# Nanobody variants against a DUF2007 domain-containing protein

The target is a DUF2007 domain-containing protein from Bacillales, and the sequence used may represent a single domain. The site lies mainly on β-strands, where Leu and Phe side chains sit among charged and polar ones.

Target: METTLTAAFKKKTDLDLAAKALRKQGVLDLRIHNVIENKESSGTTTYSMDVFVEKSRWRQAEDTLIRHGGQL

Starting nanobody: QVQLQESGGGLVQPGGSLRLSCAASGSISSFNLMGWYRQTPGNQRELVATIASSGNTRYADSLKGRFTISRENAENTVYLQMNSLKPEDTAIYYCKYVEFIRRGGSDSYWGQGTQVTVSS

Computed backbone of the complex, before any changes:
């Protein structure tokens, strides 16, 4: 039926391109959120994407995330 | 945990309409999928429609245009408007809630089902 993927990105532009590609592939949904890793300094921002995808298409979605620099 | 309460099923004549409702309660996440599946005796449950918490929808190809899924996120409730009903739409309709779990998982919760019967 469905499964999930999560990937982290250092560049928002890479994440945005991945999201565009995933929407074109017809994933069930995705969301984007920022992860601030260090509150005591300016912090390093990591961008995260969560994806709902059909199990039959998970490999294609995973490859797309990796191709755009996502770390799973 | 998530509990699902379905309603709206029943007996209707061909060409009629029904609106199914499914209210989710409990530990509801802000990122989820809800949907409707249906099942006839001796067959696997088949997708009817899904709707994500974002509002993104997907329909089974054979049902597109006659059925509309919608949701009201404030109430965690999804609806299935079924128009132009045919005898072949007779089935048990199940609500499903899918919760995001990191690392490739998901938790799925099912309603008990509501019978829809389309017959003269």
């Amino acid at each position: 039926m469905e499964t999930t993927l999560t990937a982290a990105f250092k560049k928002k532009t890479d994440l945005d391109l991945a999201a565009k590609a995933l929407r074109k592939q017809g994933v069930l949904d995705l969301r984007i959120h920022n992860v601030i890793e260090n509150k005591e300094s300016s912090g390093t921002t990591t961008y995260s994407m969560d994806v709902f995808v059909e199990k039959s298409r998970w490999r294609q979605a995973e490859d797309t995330l990796i191709r755009h620099g996502g770390q799973l | 945990q998530v509990q699902l309460q379905e309603s709206g099923g029943g007996l209707v004549q061909p060409g009629g309409s029904l609106r199914l409702s499914c209210a989710a309660s409990g530990s509801i996440s802000s990122f989820n999928l809800m949907g409707w599946y249906r099942q006839t005796p001796g067959n696997q449950r088949e997708l009817v429609a899904t709707i994500a918490s974002s509002g993104n929808t997907r329909y089974a190809d054979s049902l597109k245009g006659r059925f509309t899924i919608s949701r009201e996120n404030a109430e965690n409730t999804v609806y299935l408007q079924m128009n132009s009903l045919k005898p072949e739409d007779t089935a048990i309709y199940y609500c499903k809630y899918v919760e995001f779990i990191r690392r490739g998982g998901s938790d799925s919760y099912w309603g008990q089902g509501t019978q829809v019967t389309v017959s003269s």

All structures and binding outcomes are computed, with no experimental support. Numbering is sequential along each chain and follows no antibody scheme. Mutations always refer to the binder. Each variant is built from and compared with the current lead, initially the starting nanobody.

## 1. T50S+S53G

In CDR2, Thr50 grazes target Leu28 and Ser53 grazes target Asp29. T50S+S53G likely leaves complex formation about unaffected, and the lead is retained. Ser50 makes no persistent contact, while Gly53 stays marginally in touch with Asp29, suggesting that neither original side chain contributes much.

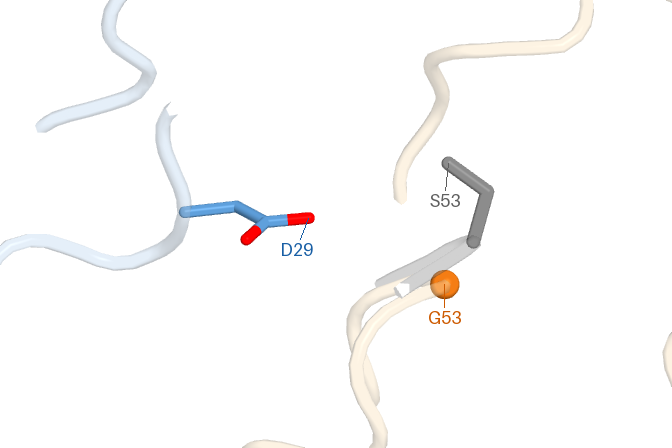
S53G beside target Asp29, with the old side chain gray, the new one orange and target residues blue, as in all close-ups. The close-ups each come from a single predicted structure, whose polar contacts are dashed; the text counts only contacts that most of the models share.

## 2. L33I+N56K

Leu33 (CDR1) rests against target Leu28 and Phe52, and Asn56 (CDR2) hydrogen-bonds to the Leu28 backbone. Against the current lead, L33I+N56K is predicted to bind more weakly. No reliable binding geometry emerges. Branching nearer the backbone at 33 or losing the short amide at 56 could be responsible.

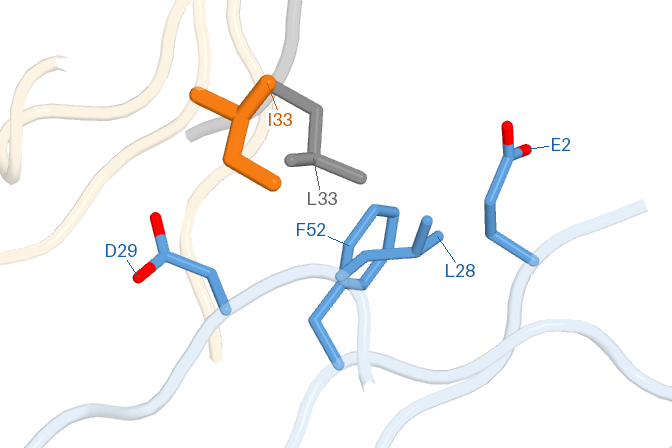
L33I with target Leu28 and Phe52.

## 3. N56K+G104L

This variant changes Asn56, partner of the target Leu28 backbone, and CDR3 Gly104, which makes a backbone hydrogen bond with target Thr3. Following N56K+G104L, the target is expected to be bound worse than by the lead. The binder's placement is uncertain. Besides the lost amide, leucine may forbid a loop conformation open to glycine.

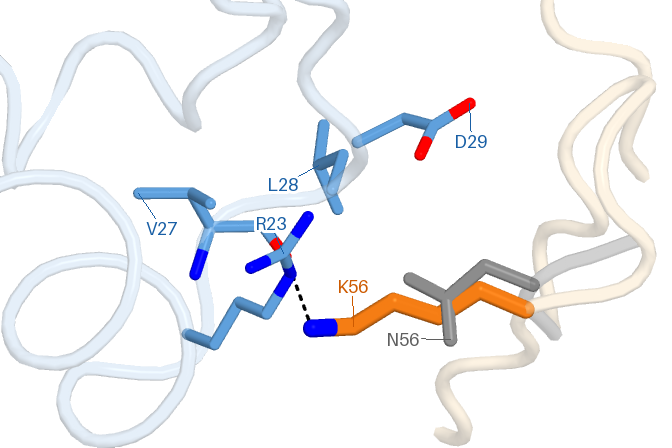
N56K near target Val27, Leu28 and Asp29.

## 4. F31D+L33W

CDR1 Phe31 lies across target Asp29, Leu30, Arg31, Asp50 and Phe52, while Leu33 meets Leu28 and Phe52. The predicted verdict on F31D+L33W is strongly destabilizing for binding. No dependable complex is obtained. Plausibly, the carboxylate is unwelcome near the target's aspartates, or tryptophan overfills the leucine's space.

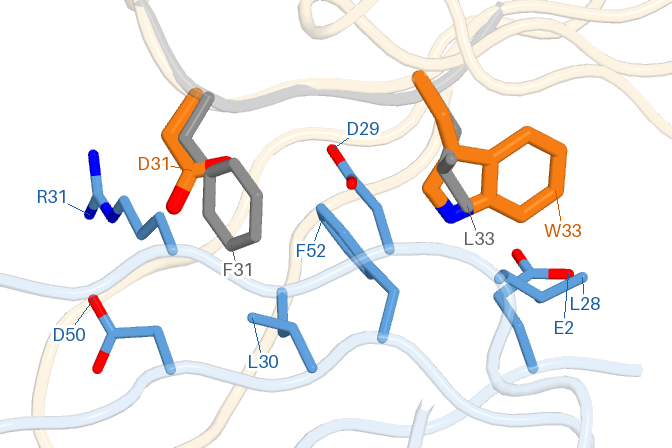
F31D+L33W laid onto the lead's pose, with target Leu28, Asp29, Asp50 and Phe52.

## 5. F31Y+L33V+T50L

Phe31 and Leu33 both contact target Phe52, and Thr50 only brushes target Leu28. F31Y+L33V+T50L likely gives a far poorer binder than the lead. Its orientation is unresolved. Tyrosine preserves the ring, whereas valine shortens the reach at 33 and leucine adds bulk at 50, but their effects cannot be separated.

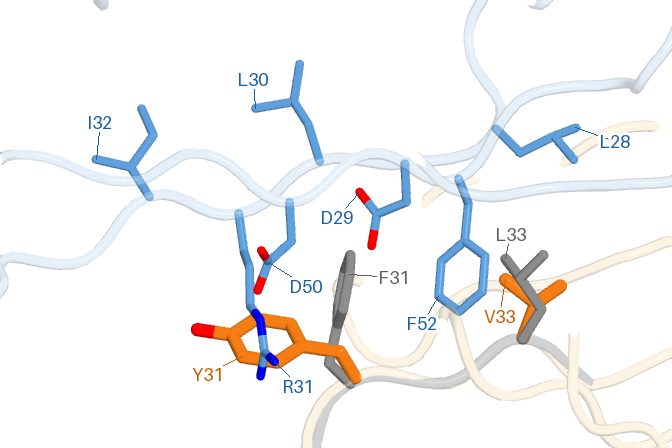
F31Y+L33V laid onto the lead's pose, with target Leu28, Asp29, Arg31 and Phe52.

## 6. F31V+F100M

Phe31 shares target Asp50 and Phe52 with CDR3 Phe100, which also contacts target Thr4. F31V+F100M likely disfavors complex formation heavily. The variant cannot be placed with confidence, perhaps because neither small valine nor flexible methionine reproduces a flat ring against the strands.

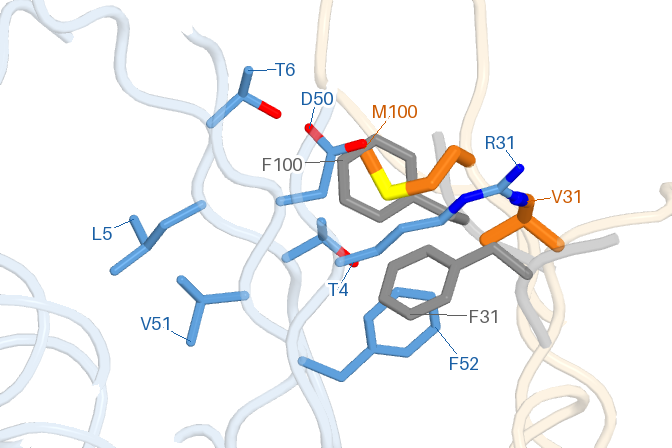
F31V+F100M with target Thr4, Arg31, Asp50 and Phe52.

## 7. F31L+R58Y

Phe31 covers the patch around target Arg31, and CDR2 Arg58 forms a salt bridge with target Glu54. Relative to the lead, F31L+R58Y is predicted to bind much more weakly. No convincing arrangement is found. Leucine lacks the broad aromatic face and tyrosine lacks the charge, and either loss may matter.

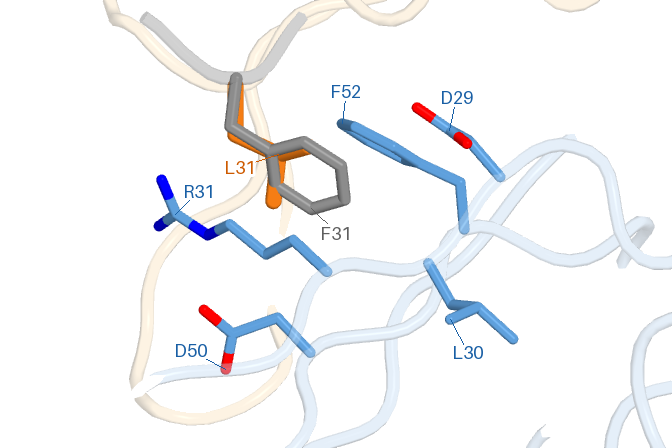
F31L laid onto the lead's pose, with target Asp29, Arg31, Asp50 and Phe52.

## 8. N32F+A52Y+R102A

Asn32 (CDR1) and Arg102 (CDR3) lightly touch target Phe52 and Thr6, respectively, and Ala52 (CDR2) sits against target Asp29. After N32F+A52Y+R102A, modelled binding is far worse than with the lead. The complex is poorly defined. Crowding is a possible cause, particularly where tyrosine replaces a methyl group already touching the target.

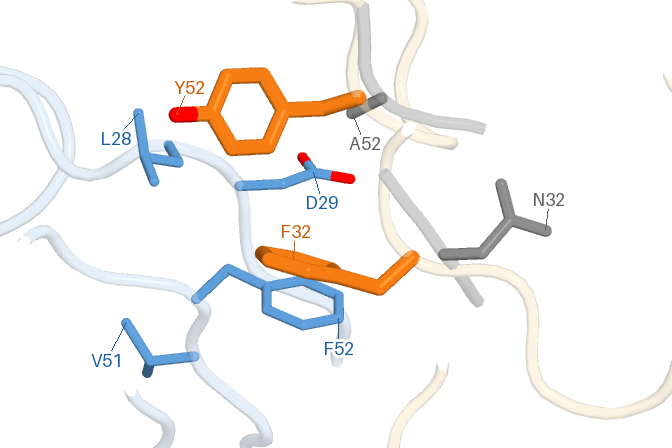
N32F+A52Y laid onto the lead's pose, with target Leu28, Asp29 and Phe52.

## 9. N56K+E99L+D107E

Asn56 bonds to the target Leu28 backbone, while in CDR3, Glu99 skims target Phe52 and Asp107 has no lasting contact. N56K+E99L+D107E is computed to be destabilizing for binding. Lys56 bonds to the backbone of target Val27 instead, and the CDR3 positions remain peripheral. Every Lys56 variant so far has lost ground, hinting that the shorter amide fits better, although N56K is never tested alone.

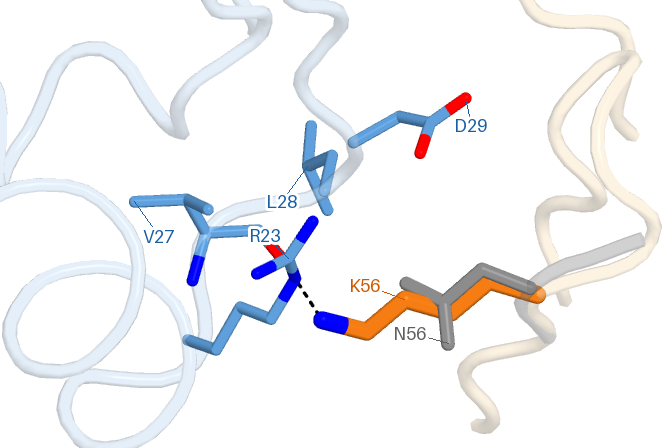
N56K with target Val27 and Leu28.

## 10. F31I+N56R+G104L

The original residues supply packing around target Arg31 (Phe31) and hydrogen bonds to target Leu28 (Asn56) and Thr3 (Gly104). F31I+N56R+G104L likely yields a much poorer binder than the lead. Its position is indeterminate. Ring loss, a long cation at 56 and a stiffer CDR3 are all candidate causes.

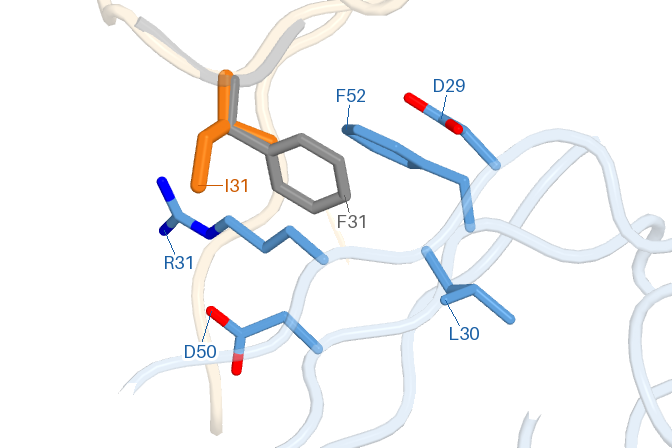
F31I laid onto the lead's pose, with target Asp29, Arg31, Asp50 and Phe52.

## 11. F31Q+L33V

Phe31 and Leu33 together cover target residues from Leu28 to Arg31, along with Asp50 and Phe52. F31Q+L33V likely disfavors complex formation by a wide margin. No trustworthy interface results. Polar glutamine and shorter valine presumably leave this surface less well covered.

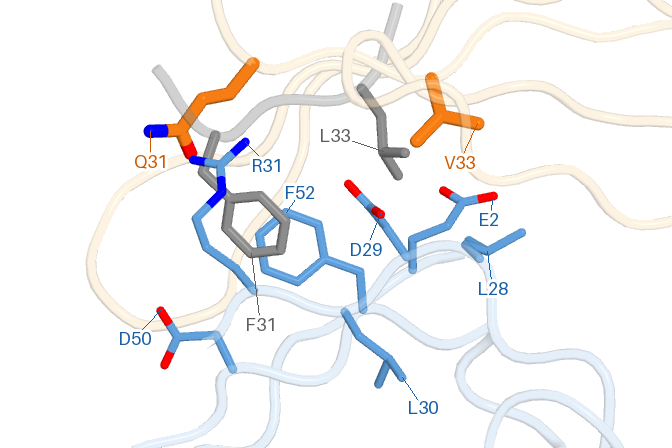
F31Q+L33V with target Leu28, Asp29, Arg31 and Phe52.

## 12. L33S+F100Y

Leu33 and Phe100 both lean on target Phe52, reaching also to target Leu28 and to Thr4 and Asp50, respectively. Compared with the lead, L33S+F100Y is expected to bind far more weakly. The binding mode is unclear. Serine gives up nonpolar bulk, and the added tyrosine hydroxyl may lack room.

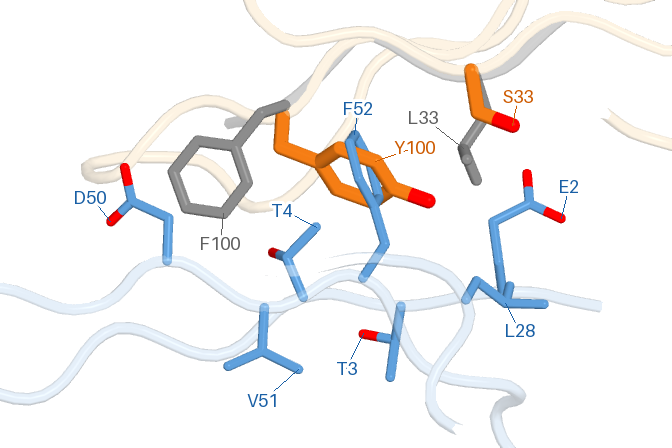
L33S+F100Y laid onto the lead's pose, with target Thr4, Leu28, Asp50 and Phe52.

## 13. F31Y+S108K

Phe31 occupies the patch around target Arg31, and CDR3 Ser108 is at the fringe of target Glu2. Following F31Y+S108K, the target is predicted to be bound far better, and this variant becomes the current lead.

Tyr31 retains the ring's packing except on Asp50, and hydrogen-bonds to target Asp29 and the Leu30 backbone. Lys108 contacts Glu2 only marginally but brings a complementary charge. Binder Asn56 and Ser106 gain hydrogen bonds to target Asp29 and Thr4, respectively, and Phe100 reaches target Val51, while Leu33 leaves Leu28. Either mutation could drive the gain. Since tyrosine is accommodated here, variant 5 more probably suffered from L33V or T50L.

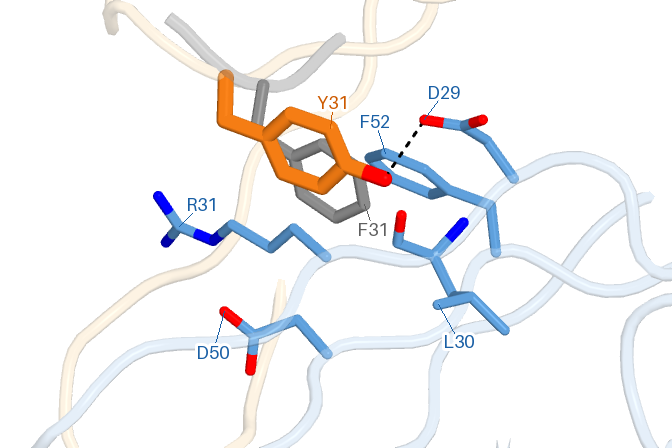
F31Y with target Asp29, Leu30, Arg31 and Phe52.

## 14. Y31F+L33I+N56K

In the new lead, Tyr31 and Asn56 hydrogen-bond to target Asp29 and the nearby backbone, and Leu33 contacts target Phe52. The computed effect of Y31F+L33I+N56K is severely destabilizing for binding. No well-defined complex appears. The hydroxyl is lost, and L33I+N56K already fared badly in variant 2, making that pair a reasonable suspect.

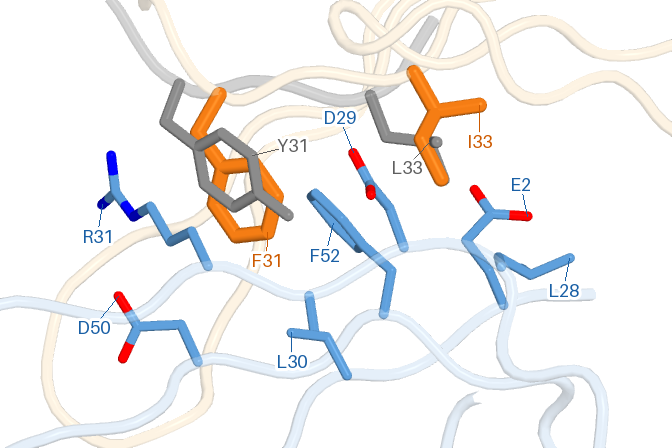
Y31F+L33I with target Leu28, Asp29, Leu30 and Phe52.

## 15. G105S+K108D

In the lead's CDR3, Gly105 and Lys108 make only glancing contact with target Thr4 and Glu2, respectively. G105S+K108D likely makes a far poorer binder than the lead. Ser105 finds no steady partner, and Asp108 places a negative charge close to Glu2. Binder Tyr31, Tyr37 and Phe100 lose packing on target Leu30, Met1 and Val51, respectively, though Leu33 regains Leu28. Charge repulsion is the most evident explanation.

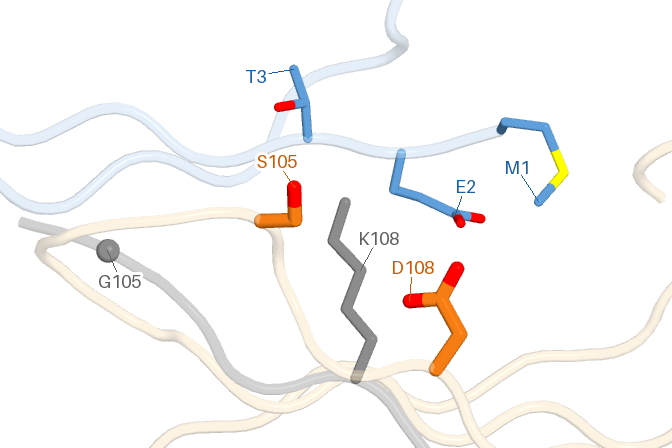
G105S+K108D with target Met1, Glu2 and Thr3.

## 16. Y31F+G105S+D107E

Tyr31 hydrogen-bonds to target Asp29 and Leu30, Gly105 brushes target Thr4, and Asp107 lacks a regular partner. Y31F+G105S+D107E likely favors complex formation and becomes the current lead, with Lys108 carried forward.

Phe31 gives up the hydroxyl's bonds but recovers Asp50, and Leu33 regains Leu28. Ser105, Arg102 and Gly104 gain backbone hydrogen bonds with Thr4, while Glu107 stays unengaged. Binder Asn56 loses its bond to Asp29, Tyr37 its bond to Glu2, and Lys96 its packing on Glu2. Better seating of CDR3 along the target strand may outweigh these losses. The result also suggests that the Tyr31 hydroxyl is dispensable and that K108D was the liability in variant 15.

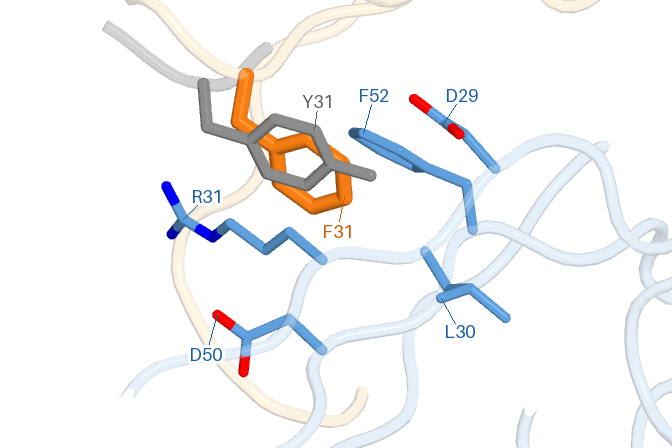
Y31F with target Asp29, Leu30, Arg31, Asp50 and Phe52.

## 17. F31Q+R102Y

Phe31 again spans the patch around target Arg31, and Arg102 makes a backbone hydrogen bond with target Thr4. Against the lead, F31Q+R102Y is predicted to bind much more weakly. Its placement is unreliable. The result matches every other non-aromatic replacement at 31, though Tyr102 may also disturb CDR3.

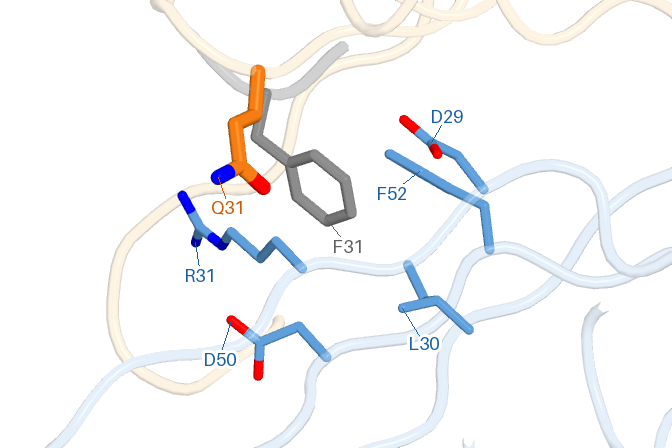
F31Q laid onto the lead's pose, with target Asp29, Arg31, Asp50 and Phe52.

## Final design and target preferences

Variant 16 is the best overall, differing from the start by G105S+D107E+S108K. It is predicted to bind far better than the starting nanobody, with moderate confidence in the modelled interface.

Final nanobody: QVQLQESGGGLVQPGGSLRLSCAASGSISSFNLMGWYRQTPGNQRELVATIASSGNTRYADSLKGRFTISRENAENTVYLQMNSLKPEDTAIYYCKYVEFIRRGSSEKYWGQGTQVTVSS

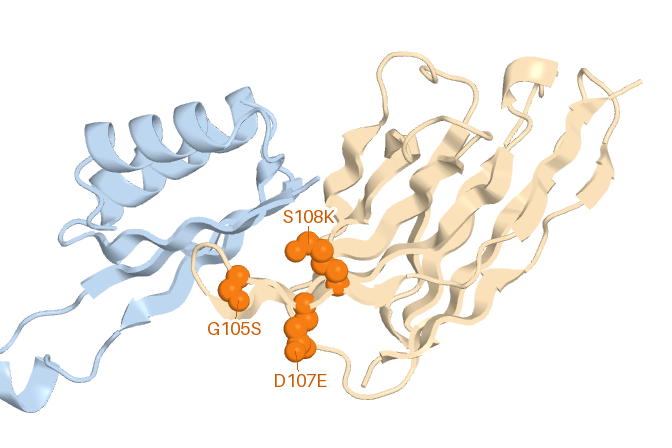
The final complex, with the target pale blue, the binder pale orange and side chains differing from the start as orange spheres.

Because mutations were always combined, preferences at single positions are inferences. The predictions favor a nonpolar core around target Phe52: Phe or Tyr at binder position 31, Leu at 33 and Phe at 100, supported by Val98. In CDR2, they favor small Ala52 and hydrogen-bonding Ser54 beside target Asp29, with Asn56 reaching the Leu28 backbone. In CDR3, Arg102, flexible Gly104 and Ser105 provide backbone hydrogen bonds with target Thr4.

The target's glutamates appear to suit positive partners: binder Lys96 pairs with Glu2, Arg58 with Glu54 (despite nearby target Arg57) and Arg103 with Glu62, and Lys is preferred over Asp at 108. Smaller residues at binder positions 50 and 53 seem tolerated. The predictions argue against non-aromatic residues at 31, replacing Leu33 or Phe100, long cations at 56, bulk at 52 or 104, and negative charge near target Glu2.